Side-chain replacements in an antibody Fv against a streptococcal phosphatase

The target is the phosphorylated carbohydrates phosphatase of Streptococcus.

Target sequence: MDTYDLPWNFDQTLEKVYELEARILARGVNLKKGAKNLLAFLEREGISIALATSSVESRARMILDSNGILSLFDHLVFAKDVKRSKPYPDIFLKACRDLNVLPENCLVLEDSEAGIEAAYRAGIPVICIPDLKIPAQSFLNKTEQVFQDLDAVRDYLECKKENQ

Starting Fv, numbered sequentially along each chain: VH: EVQLQQSGAEIVRSGASVKLSCAASGFTLANLYVHWVKQRPEQGLEWIGWIFPRSGVAAYAPKFQGKATMTADTSSNTAYLQLSRLTSEDTAVYFCNGYRLYPSGELIDYWGQGTTLTVSS VL: DVLMTQTPLSLPVSLGDQASISCRSSQSLLLIDGNNELEWYLQKPGQSPKLLIYKASNRFSGVPDRFSGSGSGTDFTLKISRVEAEDLGVYYCFQTTQDPLTFGGGTKLEIK

Modelled complex:
């Protein structure tokens, strides 16, 4: 009964370690709407943030650095750091191991079918923020929540904090 | 009793707008994907779009962009379809469908009974 | 858009016959999780559609064993091993791999 009604546990969201795909933060070299505001909120709340991206390391670092957000990340995991790329869970599980946290205590933010599948296989709750392509329904069904943009994620988390 | 109860038949003048409702009872709509499907007389099924009620994220078929607006009110457990600038082409039965396949393997697939819309000149 | 083509458009049968309905997509429905995102629905006159098969071959709860789905990629088949009167109506395939989600044109299963 309750397994299919697995609402996002609002009380626990602020206690998770966040694992972010770089693509949700930037389009090309420019940040997406709400990226800085979300990262600032997470930092203010003392929430650990890891990067777990399929992007090439030099490109991901360049984008994050040029936008002044690279130092906000507590840990970085790139495609080169794992044997198998998304949709295999390797990159997210490596982030969990490096941070010494259980998958159920992490939260993935992703935009892609491969990323959602990777998080699902890792046993990590995932939130989808679609970009150019909305993932197929079957992948969205594996997510805790779907938000239009990063400002919506931040507003949601702020609402949760105010109600604690 | 689990059901999606759709609003009653509508006869509306050409050029007007209408808002159809789809109310869930016996289950929570907030975490299901709500699809809207159109069926013109003696014709096949046509997908309009889906909305995820908890967040309001929606996807529309290009044909219905600008024609249809989907919304949901989780507090009343109800999804809505608004159709604007009605023409005779909008005369049809409109179905709502709550759908989700959970990680447990449980599949939810509930259909409303359909709402008949007739657009008069 | 993914074009879904069903054949035949009309399928007259006698009760007890086997029936076979084809659905072909213009693009592969096989996604990176290994699933074919193809559903089959039955719509009886005056009723809403009812789900029969999801992910190409899985029977939805309560659907009789005489219904089976098969296929992968772009070519899918729904089979009914022994048609009963309650099986009459219009069958639709439906793809959920990408927007816009699309139905096939329908196959009317009728007595003759």
């Amino acid at each position: 009964m309750d397994t299919y009604d697995l609402p996002w546990n609002f009380d626990q969201t602020l206690e998770k370690v966040y694992e972010l795909e770089a693509r949700i933060l930037a389009r090309g070299v420019n940040l997406k709407k709400g990226a800085k505001n979300l990262l600032a909120f997470l930092e203010r709340e003392g929430i650990s943030i890891a990067l777990a991206t399929s992007s090439v390391e030099s490109r991901a670092r360049m984008i994050l650095d040029s936008n002044g957000i690279l130092s906000l990340f507590d840990h970085l995991v790139f495609a080169k750091d794992v044997k198998r790329s998304k949709p295999y869970p390797d990159i997210f599980l490596k982030a969990c191991r490096d941070l010494n946290v259980l998958p159920e205590n992490c939260l993935v933010l992703e935009d892609s079918e491969a990323g959602i599948e990777a998080a699902y296989r890792a046993g990590i709750p995932v939130i989808c923020i679609p970009d150019l392509k909305i993932p197929a329904q079957s992948f969205l069904n594996k997510t805790e929540q779907v938000f239009q943009d990063l400002d919506a994620v931040r507003d949601y988390l702020e609402c949760k904090k105010e109600n604690q | 009793e689990v059901q999606l109860q759709q609003s009653g038949a509508e006869i509306v003048r050409s050029g007007a707008s209408v808002k159809l409702s789809c109310a869930a009872s016996g289950f929570t709509l907030a975490n299901l994907y709500v699809h809207w499907v159109k069926q013109r007389p003696e014709q096949g099924l046509e997908w309009i779009g889906w909305i995820f009620p908890r967040s309001g994220v929606a996807a529309y078929a290009p044909k219905f962009q600008g024609k249809a607006t989907m919304t949901a009110d989780t507090s009343s457990n109800t999804a809505y379809l608004q159709l604007s600038r009605l023409t005779s082409e909008d005369t049809a039965v409109y179905f709502c469908n709550g759908y989700r396949l959970y990680p447990s393997g449980e599949l939810i697939d509930y259909w409303g009974q359909g709402t008949t819309l007739t657009v008069s000149s | 858009d993914v074009l879904m083509t069903q054949t035949p458009l009309s399928l007259p049968v006698s009760l007890g016959d086997q029936a076979s309905i084809s659905c072909r997509s213009s693009q592969s429905l096989l996604l990176i999780d290994g699933n074919n995102e193809l559903e089959w629905y039955l719509q009886k006159p005056g009723q809403s559609p009812k789900l029969l098969i999801y992910k190409a071959s899985n029977r939805f709860s309560g659907v009789p064993d005489r219904f089976s789905g098969s296929g992968s990629g772009t070519d899918f088949t729904l089979k009914i091993s022994r048609v009963e009167a309650e099986d009459l109506g219009v069958y639709y395939c439906f793809q959920t791999t990408q927007d816009p989600l699309t139905f096939g044109g329908g196959t009317k299963l009728e007595i003759k």

All structures and effects described here are predicted, and none rests on a binding measurement.

1. The first candidate carries heavy-chain Y33F. The original tyrosine lies against target Gln137 and Leu140 and hydrogen-bonds to the Leu140 backbone. The replacement is predicted to boost binding, so this candidate becomes the parent sequence. Phenylalanine keeps both packing contacts without the hydrogen bond, suggesting that the ring matters here and the hydroxyl may not repay the cost of burying it.

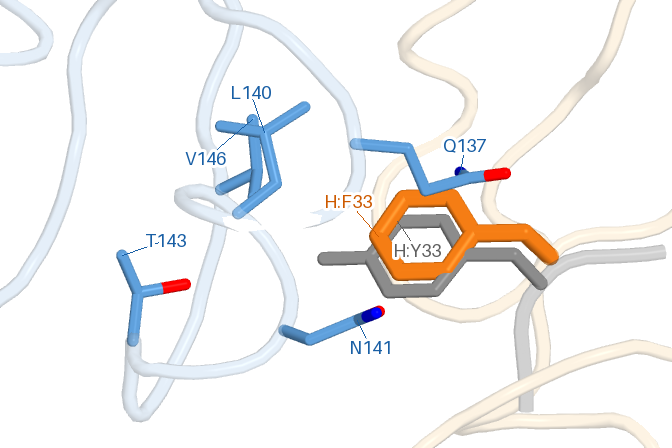
Heavy-chain Y33F near target Gln137 and Leu140, with the old side chain gray, the new one orange and target residues blue. Only one of the repeated predictions is pictured each time, with dashes for its possible hydrogen bonds; the text follows the consensus of the predictions, so the two can differ.

2. This candidate combines heavy-chain S55Q and L101Y. Ser55 hydrogen-bonds to the backbone of target Val146 and touches Phe147, while Leu101 only grazes target Asn141. The pair is predicted to diminish binding greatly and is dropped. Gln55 meets target Gln145 and Phe147 but lacks the backbone bond, Tyr101 remains marginal, and heavy-chain Arg100 loses its hold on target Asn141. The missing hydrogen bonds are a plausible cause, though either replacement could be responsible.

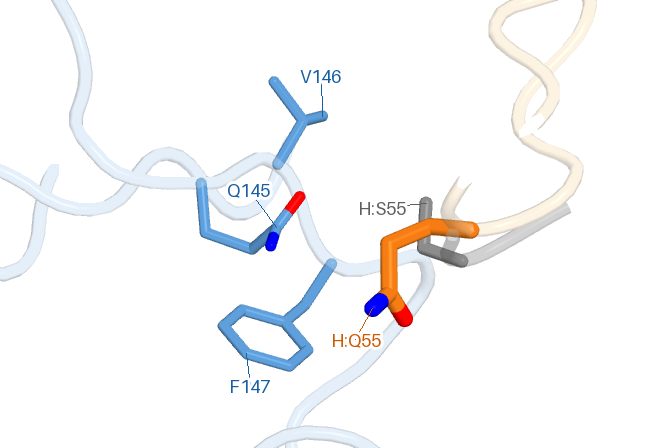
Heavy-chain S55Q beside target Gln145, Val146 and Phe147.

3. Heavy-chain A59G removes a methyl group that just reaches target Ile134. The candidate is predicted to bind more weakly, and alanine stays. Glycine makes no lasting contact, so the cost may come from losing a small hydrophobic contact or from a more flexible backbone.

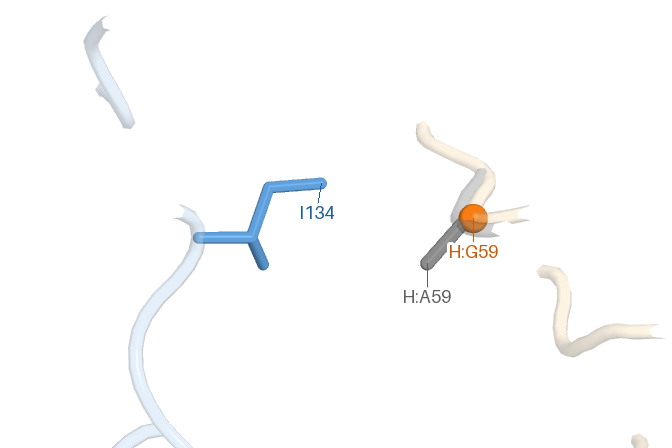
Heavy-chain A59G with target Ile134.

4. Heavy-chain H35F and F52L come together with light-chain D33Q. His35 hydrogen-bonds to target Gln137, and Phe52 brushes target Gln145 and Val146. Asp33 forms a salt bridge with target Lys142 and touches Phe139 and the similarly charged Glu117. Predicted binding is much weaker, and the parent sequence is kept. The model cannot place this candidate reliably, so its contacts are unknown. Removing the partners of target Gln137 and Lys142 may contribute.

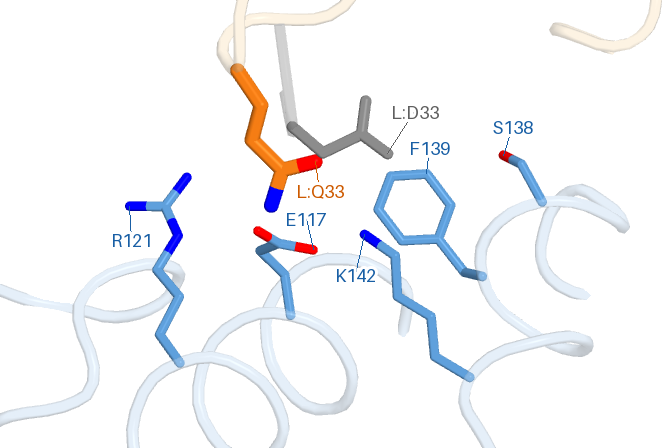
Light-chain D33Q, overlaid on the parent pose, near target Glu117, Phe139 and Lys142.

5. Heavy-chain R100Q is paired with light-chain I32L. Arg100 hydrogen-bonds to the target backbone at Asn141 and Thr143. Ile32 nestles among target Pro87, Glu113, Ala114 and Phe139, and its backbone bonds to Arg121. The candidate is predicted to bind far more weakly and is set aside. No dependable binding arrangement emerges. Glutamine may lack arginine's reach, or leucine's different branching may fit poorly, but the effects cannot be separated.

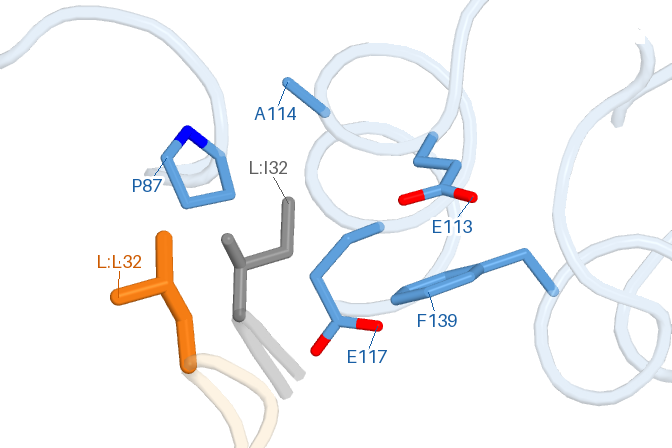
Light-chain I32L, overlaid on the parent pose, among target Pro87, Glu113, Ala114 and Phe139.

6. Light-chain D33V changes only the aspartate that pairs with target Lys142 and sits near Glu117 and Phe139. It is predicted to diminish binding sharply, so aspartate remains. The position of the Fv is again uncertain. Since valine cannot form a salt bridge, the attraction to target Lys142 probably outweighs any repulsion from Glu117.

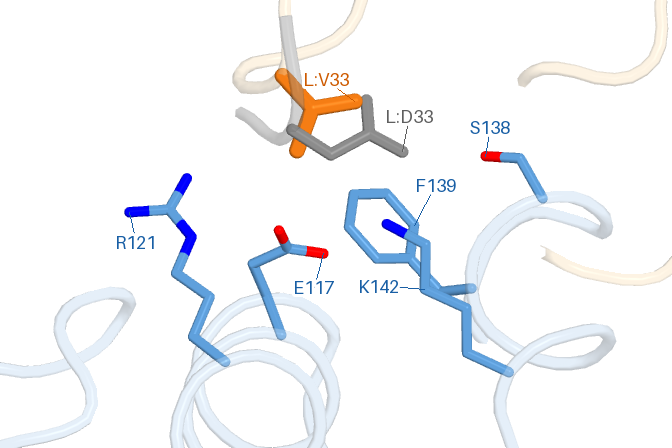
Light-chain D33V with target Glu117, Phe139 and Lys142.

7. Heavy-chain A30T alters a residue that has no persistent contact with the target. The candidate is predicted to bind more tightly and becomes the parent sequence. Threonine makes no such contact either, but hydrogen bonds appear between heavy-chain Arg54 and target Gln145, and between the heavy-chain Ser55 backbone and target Gln148. Direct contacts do not explain the gain, which may reflect a shift in the neighbouring loop.

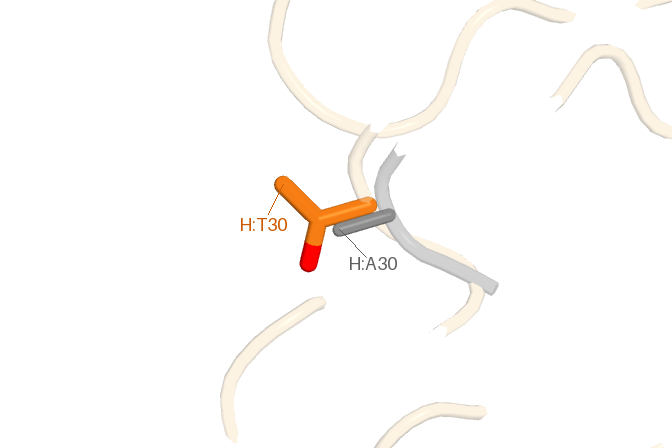
Heavy-chain A30T, with no target residue near enough to draw.

8. Heavy-chain F33Y restores the starting tyrosine, alongside light-chain E37D. Phe33 rests on target Gln137 and Leu140, and Glu37 on target Ser138. Together they are predicted to diminish binding greatly, and the candidate is discarded. Tyr33 adds contact with target Val146 and Asp37 hydrogen-bonds to target Ser138, while heavy-chain Arg100 stops packing against target Asn141. A penalty for the hydroxyl would agree with the first candidate, although neither replacement is isolated here.

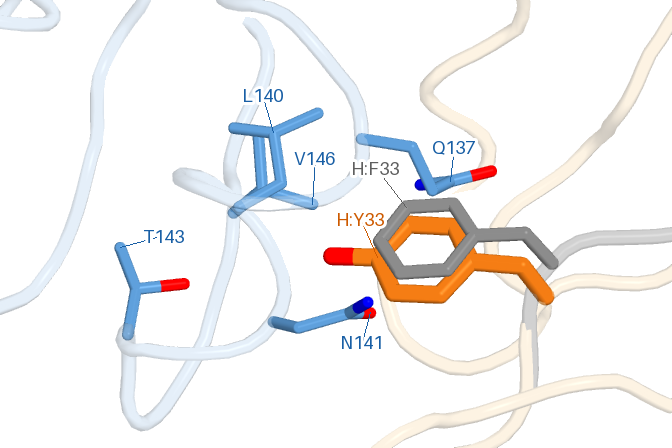
Heavy-chain F33Y near target Gln137, Leu140 and Val146.

9. Heavy-chain A59V enlarges the side chain that lightly touches target Ile134. Predicted binding is essentially unchanged, and the parent sequence keeps alanine. Valine does settle against Ile134, and contacts form between heavy-chain Thr28 and target Asp2 and between light-chain Asp33 and target Glu117. Taken with the glycine result, this suggests that a methyl group is enough.

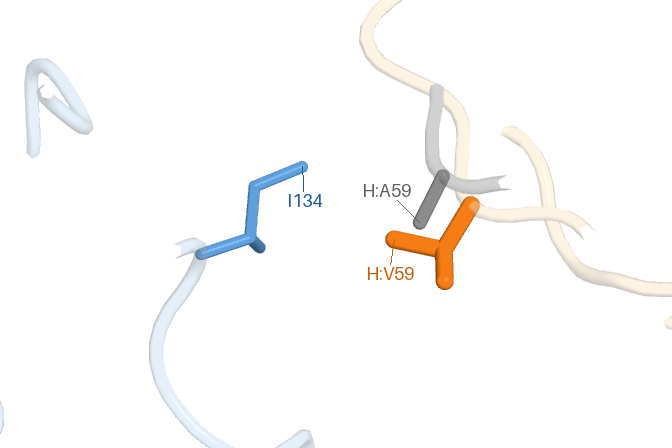
Heavy-chain A59V with target Ile134.

10. This candidate carries heavy-chain R54T and Y102F. Arg54 hydrogen-bonds to target Gln145 and lies against it and Tyr156, whereas Tyr102 has no stable contact in the parent sequence. The pair is predicted to boost binding, and both are carried forward. Thr54 scarcely reaches target Gln145, but Phe102 engages target Tyr4 and Leu6. Heavy-chain Phe27 and Tyr110 also gain contact with target Tyr4, and heavy-chain Thr28 forms a backbone hydrogen bond with target Asp2. This closer hold on the target's N-terminus may outweigh contacts lost at its Tyr120, Val146 and Gln148, though neither replacement can be credited alone.

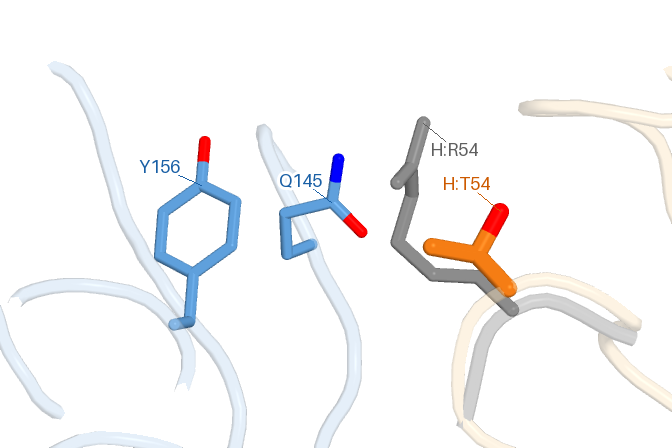
Heavy-chain R54T beside target Gln145 and Tyr156.

11. Light-chain I32P replaces the isoleucine seated among target Pro87, Glu113, Ala114 and Phe139. Much weaker binding is predicted, and isoleucine is retained. Proline touches only target Glu117, and the backbone bond to Arg121 disappears. Despite some new packing elsewhere, heavy-chain Asn31 and Arg100 lose hydrogen bonds to target Tyr4 and Asn141, respectively. The compact, rigid proline probably cannot fill the same space and shifts the whole interface.

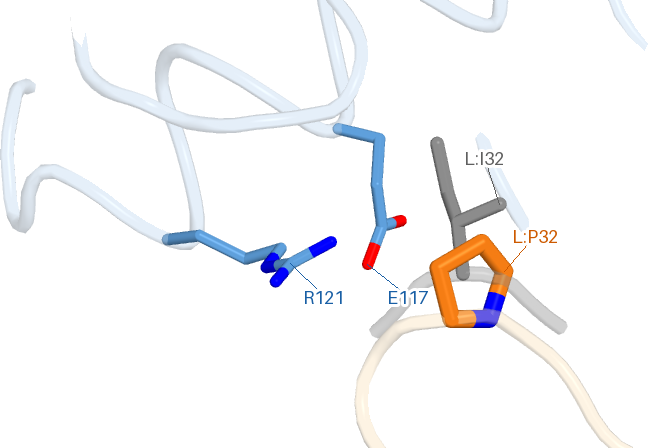
Light-chain I32P near target Glu117 and Arg121, with the parent overlaid on the new pose.

12. Heavy-chain F33W, F52M and T54K are made together. Phe33 contacts target Gln137 and Leu140, while Phe52 leans on target Gln145 and Thr54 grazes it. The candidate is predicted to bind far more weakly and is not kept. Trp33 adds a hydrogen bond to target Asn141, Met52 meets target Val146, and Lys54 meets target Gln145. However, heavy-chain Phe27, Thr28 and Asn31 lose contacts with target Asp2 and Tyr4, so the combination may pull that loop off the N-terminus.

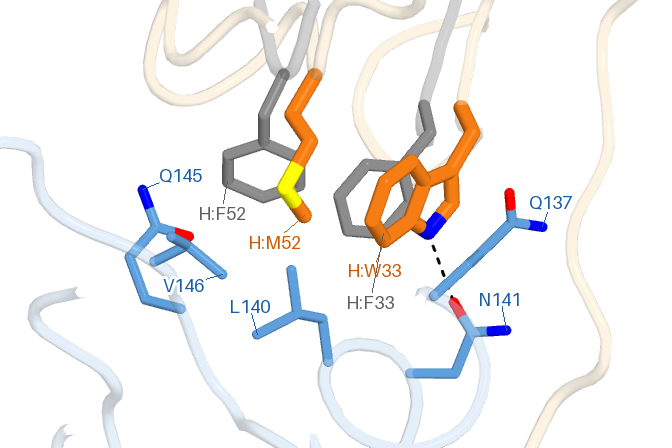
Heavy-chain F33W and F52M with target Gln137, Leu140, Asn141, Gln145 and Val146.

13. Heavy-chain Y110K replaces a tyrosine that hydrogen-bonds to target Tyr4. It is predicted to leave binding about the same, so the parent sequence stands. Lysine makes only glancing contact with Tyr4, which implies that this particular hydrogen bond contributes little.

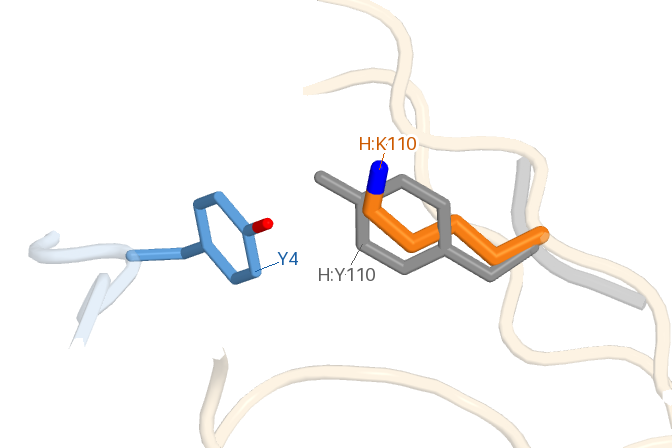
Heavy-chain Y110K beside target Tyr4.

14. Heavy-chain L32R puts a charged residue in place of a leucine resting on target Tyr4. This is predicted to diminish binding severely, and leucine stays. Arginine bonds instead to the backbone of target Thr143, while heavy-chain Thr28, Asn31 and Arg100 lose hydrogen bonds to the target backbone. Losing hydrophobic support for Tyr4 probably unsettles these surrounding contacts.

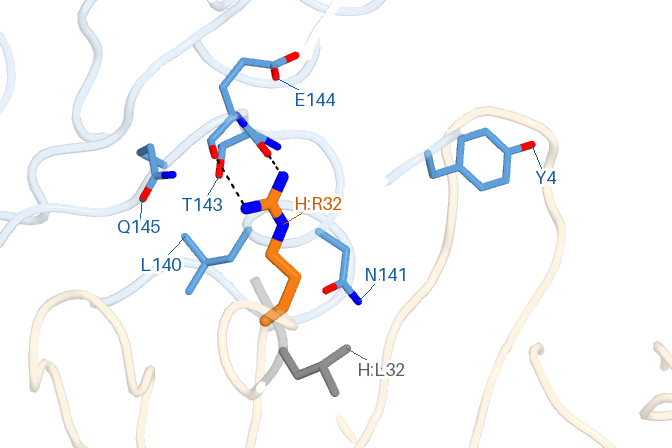
Heavy-chain L32R near target Tyr4, Asn141 and Thr143.

15. Heavy-chain V57W is combined with light-chain E37D and D99N. Val57 touches target Val146, Phe147 and Gln148, Glu37 touches target Ser138, and Asp99 only skims target Ile134. The candidate is predicted to bind more tightly, and all three replacements are kept. Trp57 preserves valine's contacts and extends to target Pro130, Ile134 and Leu140. Asp37 hydrogen-bonds to the side chain and backbone of target Ser138, and Asn99 rests on target Ile134. Broader hydrophobic coverage and these polar bonds plausibly outweigh a few losses elsewhere, but their individual shares are unknown. E37D also appeared in candidate 8, so its own value remains unresolved.

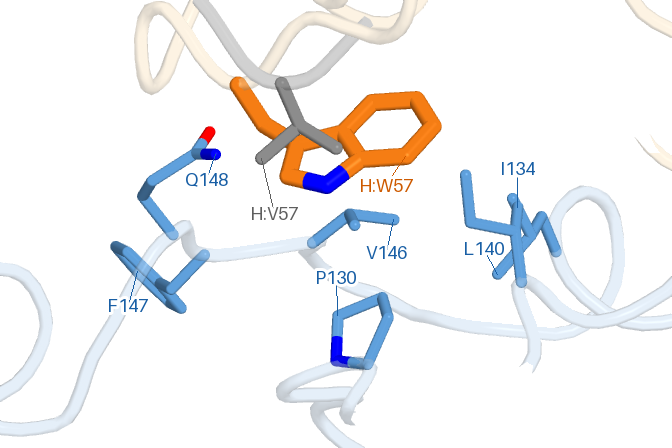
Heavy-chain V57W among target Pro130, Ile134, Leu140, Val146, Phe147 and Gln148.

Candidate 15 is the best design overall and is predicted to bind far more tightly than the starting Fv. It carries heavy-chain A30T, Y33F, R54T, V57W and Y102F, with light-chain E37D and D99N.

Final sequence: VH: EVQLQQSGAEIVRSGASVKLSCAASGFTLTNLFVHWVKQRPEQGLEWIGWIFPTSGWAAYAPKFQGKATMTADTSSNTAYLQLSRLTSEDTAVYFCNGYRLFPSGELIDYWGQGTTLTVSS VL: DVLMTQTPLSLPVSLGDQASISCRSSQSLLLIDGNNDLEWYLQKPGQSPKLLIYKASNRFSGVPDRFSGSGSGTDFTLKISRVEAEDLGVYYCFQTTQNPLTFGGGTKLEIK

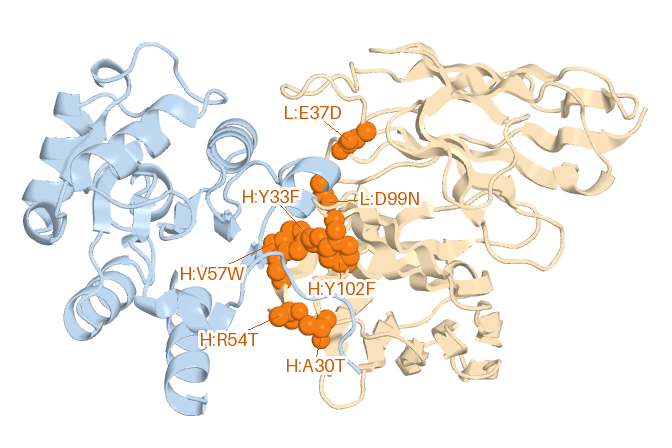
The final complex, with the target pale blue, the Fv pale orange and side chains that differ from the start as orange spheres.

The predictions favor a binder that covers the target from Ile134 to Gln148 while also holding its N-terminus around Tyr4. On the heavy chain, single replacements support phenylalanine at 33 against target Leu140, leucine at 32 near target Tyr4, threonine at 30, and alanine or valine at 59. On the light chain, they support isoleucine at 32 beside target Phe139 and aspartate at 33 opposite target Lys142.

Evidence from combinations is less certain. It favors heavy-chain Trp57 and Phe102 for aromatic packing, and heavy-chain His35, Ser55 and Arg100 for hydrogen bonds to target Gln137 and the target backbone.

The predictions argue against arginine at heavy-chain 32, glycine at heavy-chain 59, proline at light-chain 32 and loss of the charge at light-chain 33. They also caution against gaining a local contact at the expense of the wider hold on target Tyr4 and Asn141.